Engineer: The target is toxin CcdB from Xanthomonadales: MVIRRFDVFRNESSHTARRFPFFLVVQSDLLSGLHTCVVVPLGKPSVVKNKLAQTLIPVLEVGAESYVMYTPELGAVPAAVLRKRETNIEAQRNTIVRAMDFLFEGI

The starting binder is: GKEEVAKAVKESLKIFKSVASSDKIKERIKKFEDAYEKNKDTDLDKIAVNLARLYHFVKLNLQLSGDDKKLTEEQRDKLIELRDELLFEDN

Predicted complex (target, then binder):
Amino acid sequence: MVIRRFDVFRNESSHTARRFPFFLVVQSDLLSGLHTCVVVPLGKPSVVKNKLAQTLIPVLEVGAESYVMYTPELGAVPAAVLRKRETNIEAQRNTIVRAMDFLFEGI
Amino acid sequence: GKEEVAKAVKESLKIFKSVASSDKIKERIKKFEDAYEKNKDTDLDKIAVNLARLYHFVKLNLQLSGDDKKLTEEQRDKLIELRDELLFEDN
């Protein structure tokens, strides 16, 4: 299976899947052969207090459901844990890239 | 409110400083502190977002330097709790 940017994979960890049901792939497709993959966890919908925070941790659509992109939890997972692809949300790339840029912009 | 933000910042900074293993992390903490003093009376939303950015920056830089175990699971959970108190509405 080829892992692509903006793929959404099911989190199959029994303990963390309740809080973070999905991983969103955010790395370049040029990195798809590596043993690790840079992802952001997607969590169950929560009400975000303010507009700046909504930019950093936006709501994304996965199928018919909404999820929160937990951008501050951006990190790497072993590529081997990314087994069940649910969808690809490239159509929402502008929101995702904006959140990542906001994370890395600094103080 | 302002008191909640001040508490979260104070407690988070204590942890961040205790695990700040490099000049890069220490410099970023100082930049956060300067921004906090500038915004603490006028823009609490910006402080909340900046705390979340600092959390990620410290976590990432510890991982990259092989020092990720300097942040204990208890410390990480506390930082997440403090961050999320400022970002998400309760209930």

Analyst: Every structure and binding effect discussed here is predicted by computation, not measured.

Engineer: Binder H56, in helix 3, rests against target P72, L103 and F104 and hydrogen-bonds to the backbone of L74. What does H56→F do?

Analyst: Predicted affinity increases greatly, and this design becomes the incumbent. F56 gives up the hydrogen bond but contacts all four target residues, while binder K59 gains a bond to the backbone of target P72. The nonpolar ring probably fits these hydrophobic neighbours better than histidine does.

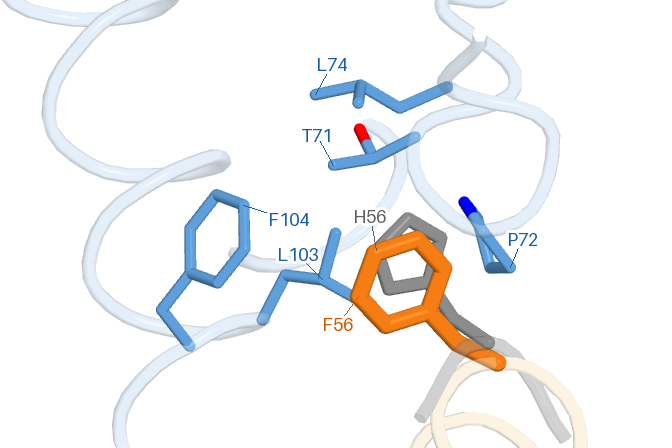
H56→F near target T71, P72, L74, L103 and F104, with the old side chain gray, the new one orange and target residues blue. In every panel, a dashed line is a polar contact in that particular model; only those that persist from model to model count as bonds in the text.

Engineer: Binder N50, in the same helix, lies against target I107. How about N50→E?

Analyst: It ranks about level, so the incumbent stays. The glutamate only grazes target G106 and I107. Nearby, binder R53 loses its salt bridge to target E105 but gains a bond to the L103 backbone, so losses and gains may cancel.

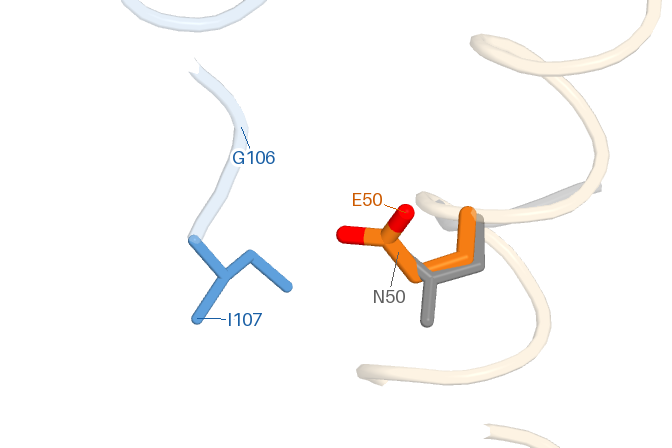
N50→E beside target G106 and I107.

Engineer: In helix 4, binder E85 hydrogen-bonds through its backbone to target K49. What happens with E85→D?

Analyst: Predicted affinity is essentially unchanged, and the edit is not kept. The bond persists, presumably because a main-chain contact is indifferent to a shorter side chain.

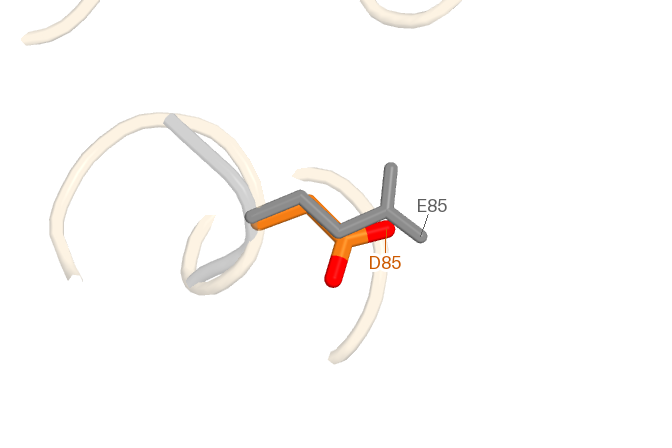
E85→D, with no target residue near enough to be drawn.

Engineer: Binder F56 sits among target P72, L74, L103 and F104. What if F56→Y adds a hydroxyl?

Analyst: That design scores far below the incumbent. Tyrosine touches the same residues, so the contacts alone don't explain it. A hydroxyl at the far tip of the ring may be crowded, or buried without a partner.

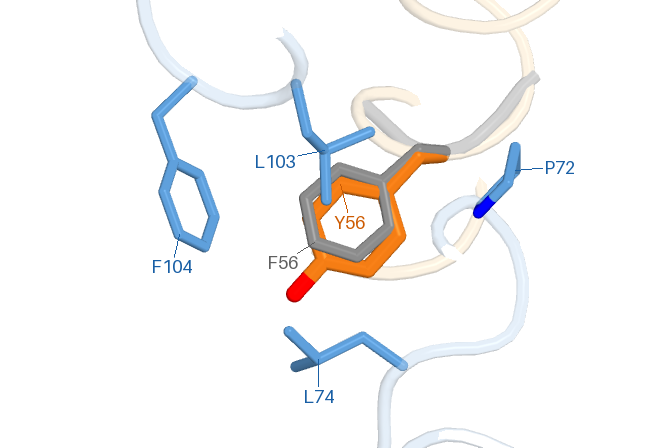
F56→Y among target P72, L74, L103 and F104.

Engineer: What about K31→Y + I80→W + L86→Q? The old binder residues make only glancing contacts: K31 with target I107, I80 with target R19 and E73, and L86 with target K49.

Analyst: The combination ranks far worse and is dropped. No reliable bound arrangement is predicted, so there are no new contacts to interpret. A bulky tryptophan or the loss of a leucine could disturb helix 4, but no single edit can be blamed.

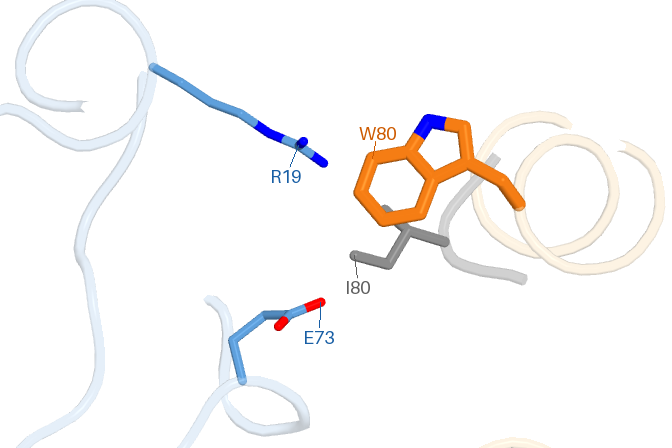
I80→W near target R19 and E73.

Engineer: Binder Y55, K59 and R83 all contact target P72 and E73, with the tyrosine hydrogen-bonding to E73 and the other two forming salt bridges to it. How does Y55→F + K59→R + R83→Q fare?

Analyst: Predicted affinity decreases. All three of those links to target E73 disappear. Binder R59 bonds to the backbone of target P72 and L74, and binder R76 picks up a salt bridge to E73, apparently without making up the difference. The acid seems to need its polar partners, though the edits' effects can't be separated.

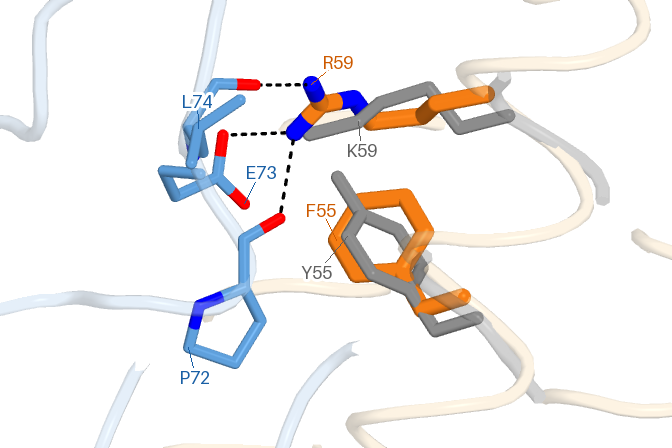
K59→R + Y55→F beside target P72, E73 and L74.

Engineer: Binder V49, in helix 3, nestles against target L52 and F102. What comes of V49→Y?

Analyst: It is predicted to be very harmful. Tyrosine additionally reaches target L56 and I107 and bonds to the F102 backbone, but binder F32 and N50 lose their hold on target I107. The large ring probably displaces its neighbours from a space that suits valine. One residue can gain contacts at the expense of the interface.

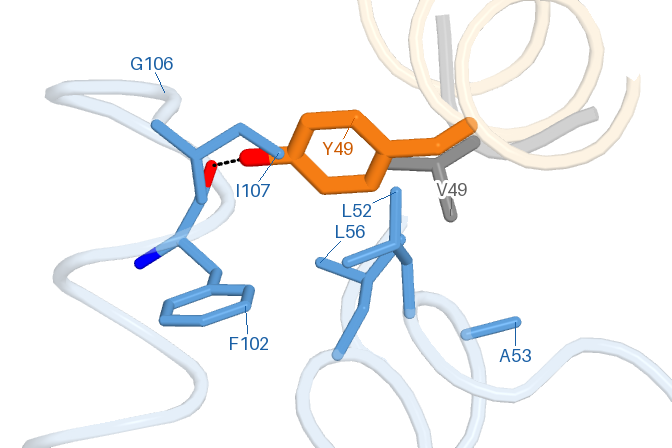
V49→Y among target L52, A53, L56, F102, G106 and I107.

Engineer: A turn earlier, binder D45 touches target N50 and hydrogen-bonds to it. And D45→E?

Analyst: It scores below the incumbent. Glutamate still touches target N50 but loses the hydrogen bond. Since the charge is the same, the extra carbon likely puts the carboxylate out of position.

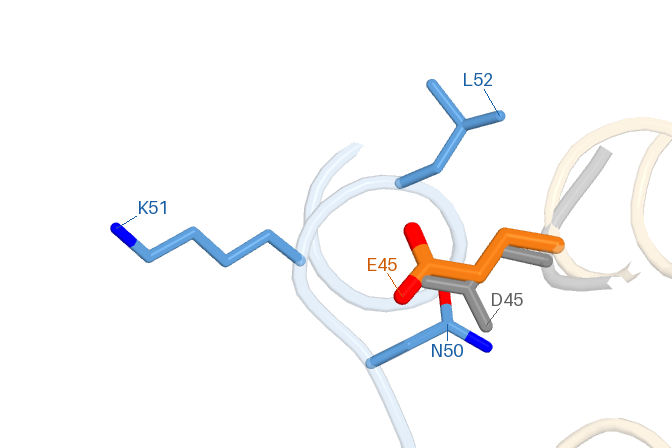
D45→E near target N50, K51 and L52.

Engineer: Binder A52, in helix 3, just brushes target L56 and P72. What is the effect of A52→E?

Analyst: Predicted affinity decreases sharply. Glutamate makes the same faint contacts and finds no salt bridge. Placing a charge beside nonpolar residues probably means stripping away its water with nothing gained in return.

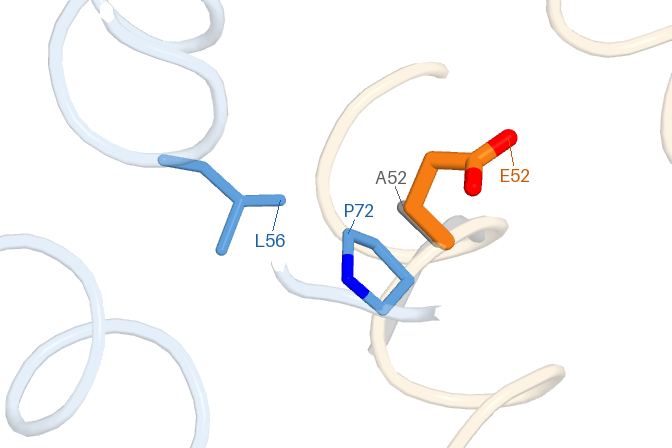
A52→E beside target L56 and P72.

Engineer: Binder Y55 leans on target P72 and E73, hydrogen-bonding to the latter. Where does Y55→R rank?

Analyst: Far worse than the incumbent. Arginine forms a salt bridge with target E73, but the tyrosine's packing is gone, as is the bridge from binder R53 to target E105. A complementary charge seems a poor substitute for a ring that both packs and hydrogen-bonds.

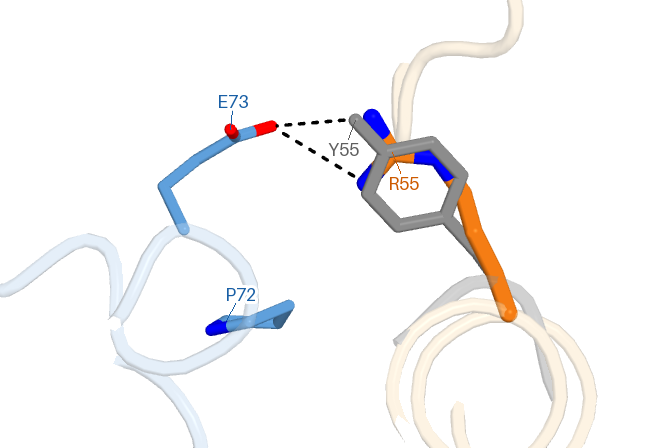
Y55→R next to target P72 and E73.

Engineer: Binder I80, in helix 4, is only just in reach of target R19 and E73. What about I80→S?

Analyst: It is predicted to be harmless but no help, so the incumbent stands. Serine keeps the same marginal contacts, suggesting that this side chain contributes little in this design.

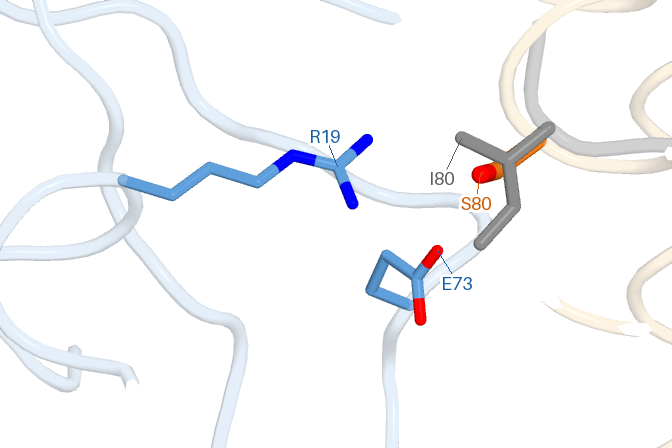
I80→S near target R19 and E73.

Engineer: Over in helix 2, binder R28 skims target I107. How does R28→V do?

Analyst: It scores above the incumbent and replaces it. Valine also only skims target I107, while elsewhere binder R76 gains a salt bridge to target E73 and binder R53 loses its packing against target F102. The local contacts don't explain the gain, which may be indirect.

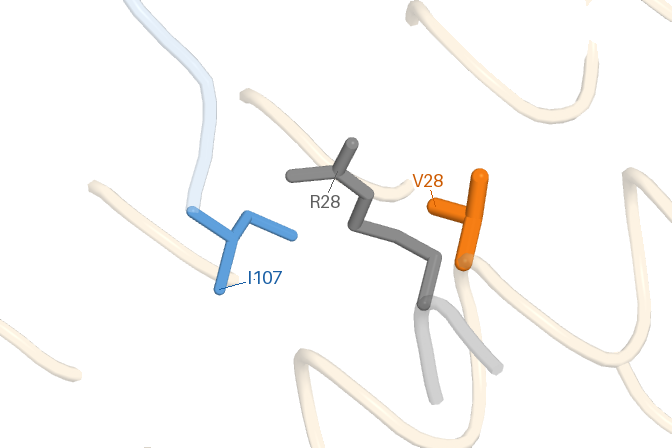
R28→V beside target I107.

Engineer: Binder K46, in helix 3, has a faint contact with target L52. What follows from K46→Y?

Analyst: A large decrease in predicted affinity, so lysine stays. Tyrosine settles against target L52, and other hydrophobic contacts appear, which leaves the drop unexplained. The lysine's charge or its preference for water may matter.

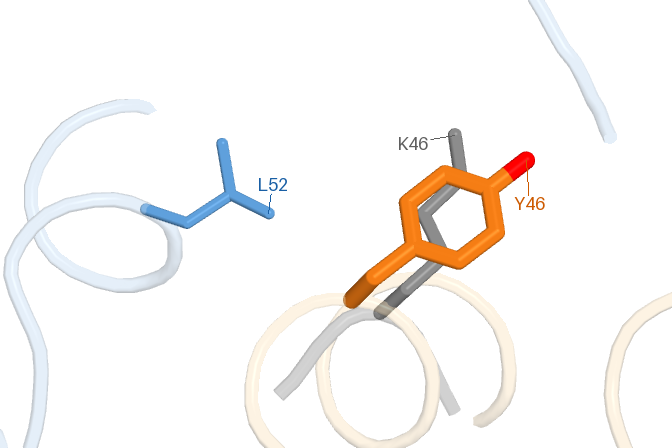
K46→Y next to target L52.

Engineer: Back at binder Y55, with its ring against target P72 and E73 and its hydrogen bond to E73, what does Y55→M give?

Analyst: The design ranks worse. Methionine makes no lasting contact with the target, and binder K59 loses its bond to the backbone of target P72. As with arginine, a flexible chain apparently cannot stand in for the ring and hydroxyl.

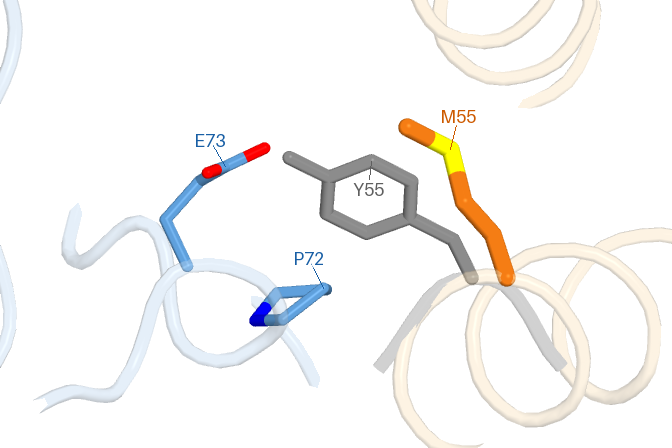
Y55→M near target P72 and E73.

Engineer: In the binder's tail, E89 pairs backbone to backbone with target V47 and lies along V47 and K49. What if E89→Q removes the charge?

Analyst: It scores about the same and is not carried forward. Glutamine preserves those contacts, so the backbone pairing probably matters more than the charge.

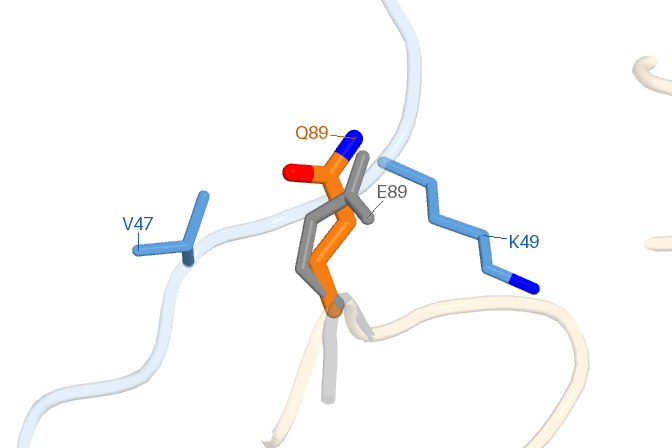
E89→Q alongside target V47 and K49.

Engineer: Consider F32→Y + D45→T + E89→D. Binder F32 touches target I107, binder D45 bonds to target N50, and binder E89 meets target V47 and K49.

Analyst: Together they are predicted to be harmful, and the incumbent holds. All those contacts survive, and binder T45 adds one with target L52. The contacts offer no explanation, and the cost can't be assigned to one edit.

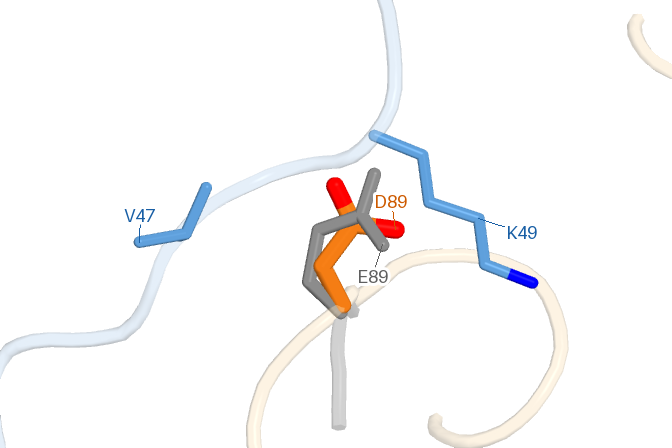
E89→D alongside target V47 and K49.

Engineer: How about F56→N + L71→I + L87→F? Binder F56 contacts target P72, L74, L103 and F104. Binder L71 is in a loop with no stable target contact, and binder L87, in helix 4, touches target I57 and pairs with the K49 backbone.

Analyst: Predicted affinity increases, making this the incumbent. N56 hydrogen-bonds to the backbone of target P72 and L74 while still touching P72 and L103. Binder F87 keeps the leucine's contacts and adds target A53, and binder I71 stays unengaged. Either the new bonds or the added packing could help, but this design alone can't distinguish them.

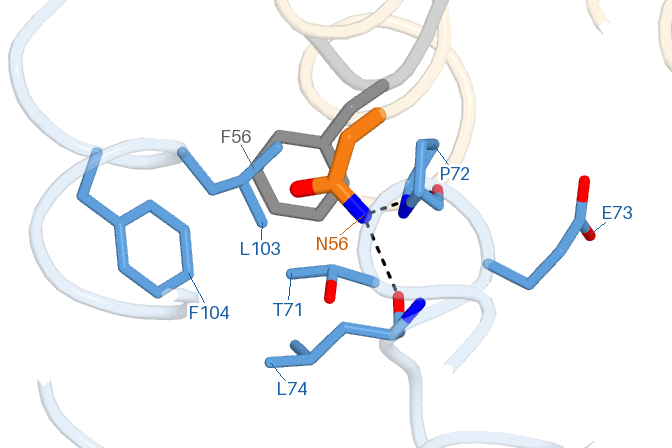
F56→N among target T71, P72, E73, L74, L103 and F104.

Engineer: With binder N56 bonded to the backbone of target P72 and L74, what does N56→F do if binder I71 and F87 stay?

Analyst: It scores below the incumbent, so asparagine is retained. Phenylalanine regains contact with target F104 but cannot make those bonds, and binder L60 loses contact with target L74. This isolates position 56: in this background, well-placed bonds to the target backbone seem worth more than the ring's packing. The original histidine, which bonded only to L74, may have offered the full benefit of neither.

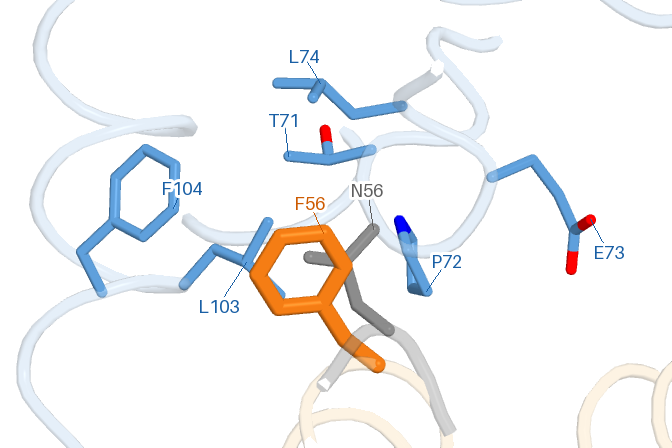
N56→F among target T71, P72, E73, L74, L103 and F104.

Engineer: Which design is best overall?

Analyst: The one carrying R28→V + H56→N + L71→I + L87→F relative to the start. It ranks far better than the starting binder, and its interface is predicted with confidence. Its sequence is: GKEEVAKAVKESLKIFKSVASSDKIKEVIKKFEDAYEKNKDTDLDKIAVNLARLYNFVKLNLQLSGDDKKITEEQRDKLIELRDELFFEDN

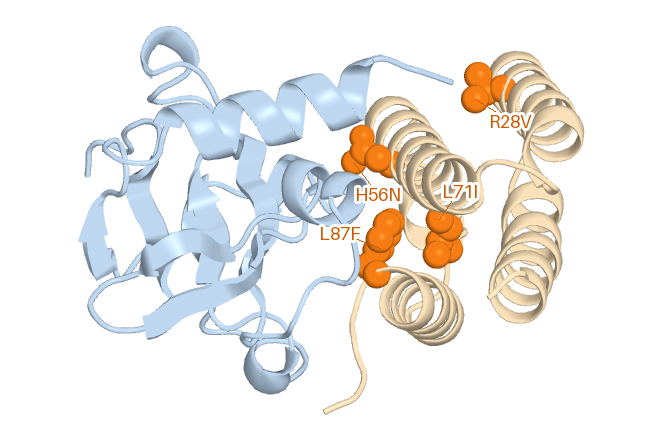
The whole final complex, with the target pale blue, the binder pale orange and side chains that differ from the start as orange spheres.

Engineer: So what does this target want from a binder?

Analyst: The predictions favor a closely fitted helix 3. At binder position 56 they prefer asparagine, which bonds to the backbone of target P72 and L74, over phenylalanine, which in turn does far better than histidine or tyrosine. They favor tyrosine at 55 against target P72 and E73, a compact valine at 49 against target L52 and F102, a small alanine at 52, and aspartate at 45 to bond with target N50.

Around that core, the modelled interface pairs binder R53 with target E105, and binder R76 and R83 with target E73. Binder F87 and E89 pair with the backbone of target K49 and V47, while binder F88 lies against target V48, I57, V68 and Y70. Binder R53, R76 and F88 are never edited, so their roles rest on contacts alone. Valine is favored over arginine at binder position 28 for unclear reasons, and positions 50, 80, 85 and 89 each tolerate the single edit tried.

The predictions argue against bulky rings at binder positions 46 and 49, an acid at 52, a longer acid at 45, flexible replacements at 55, and stripping polar partners from target E73.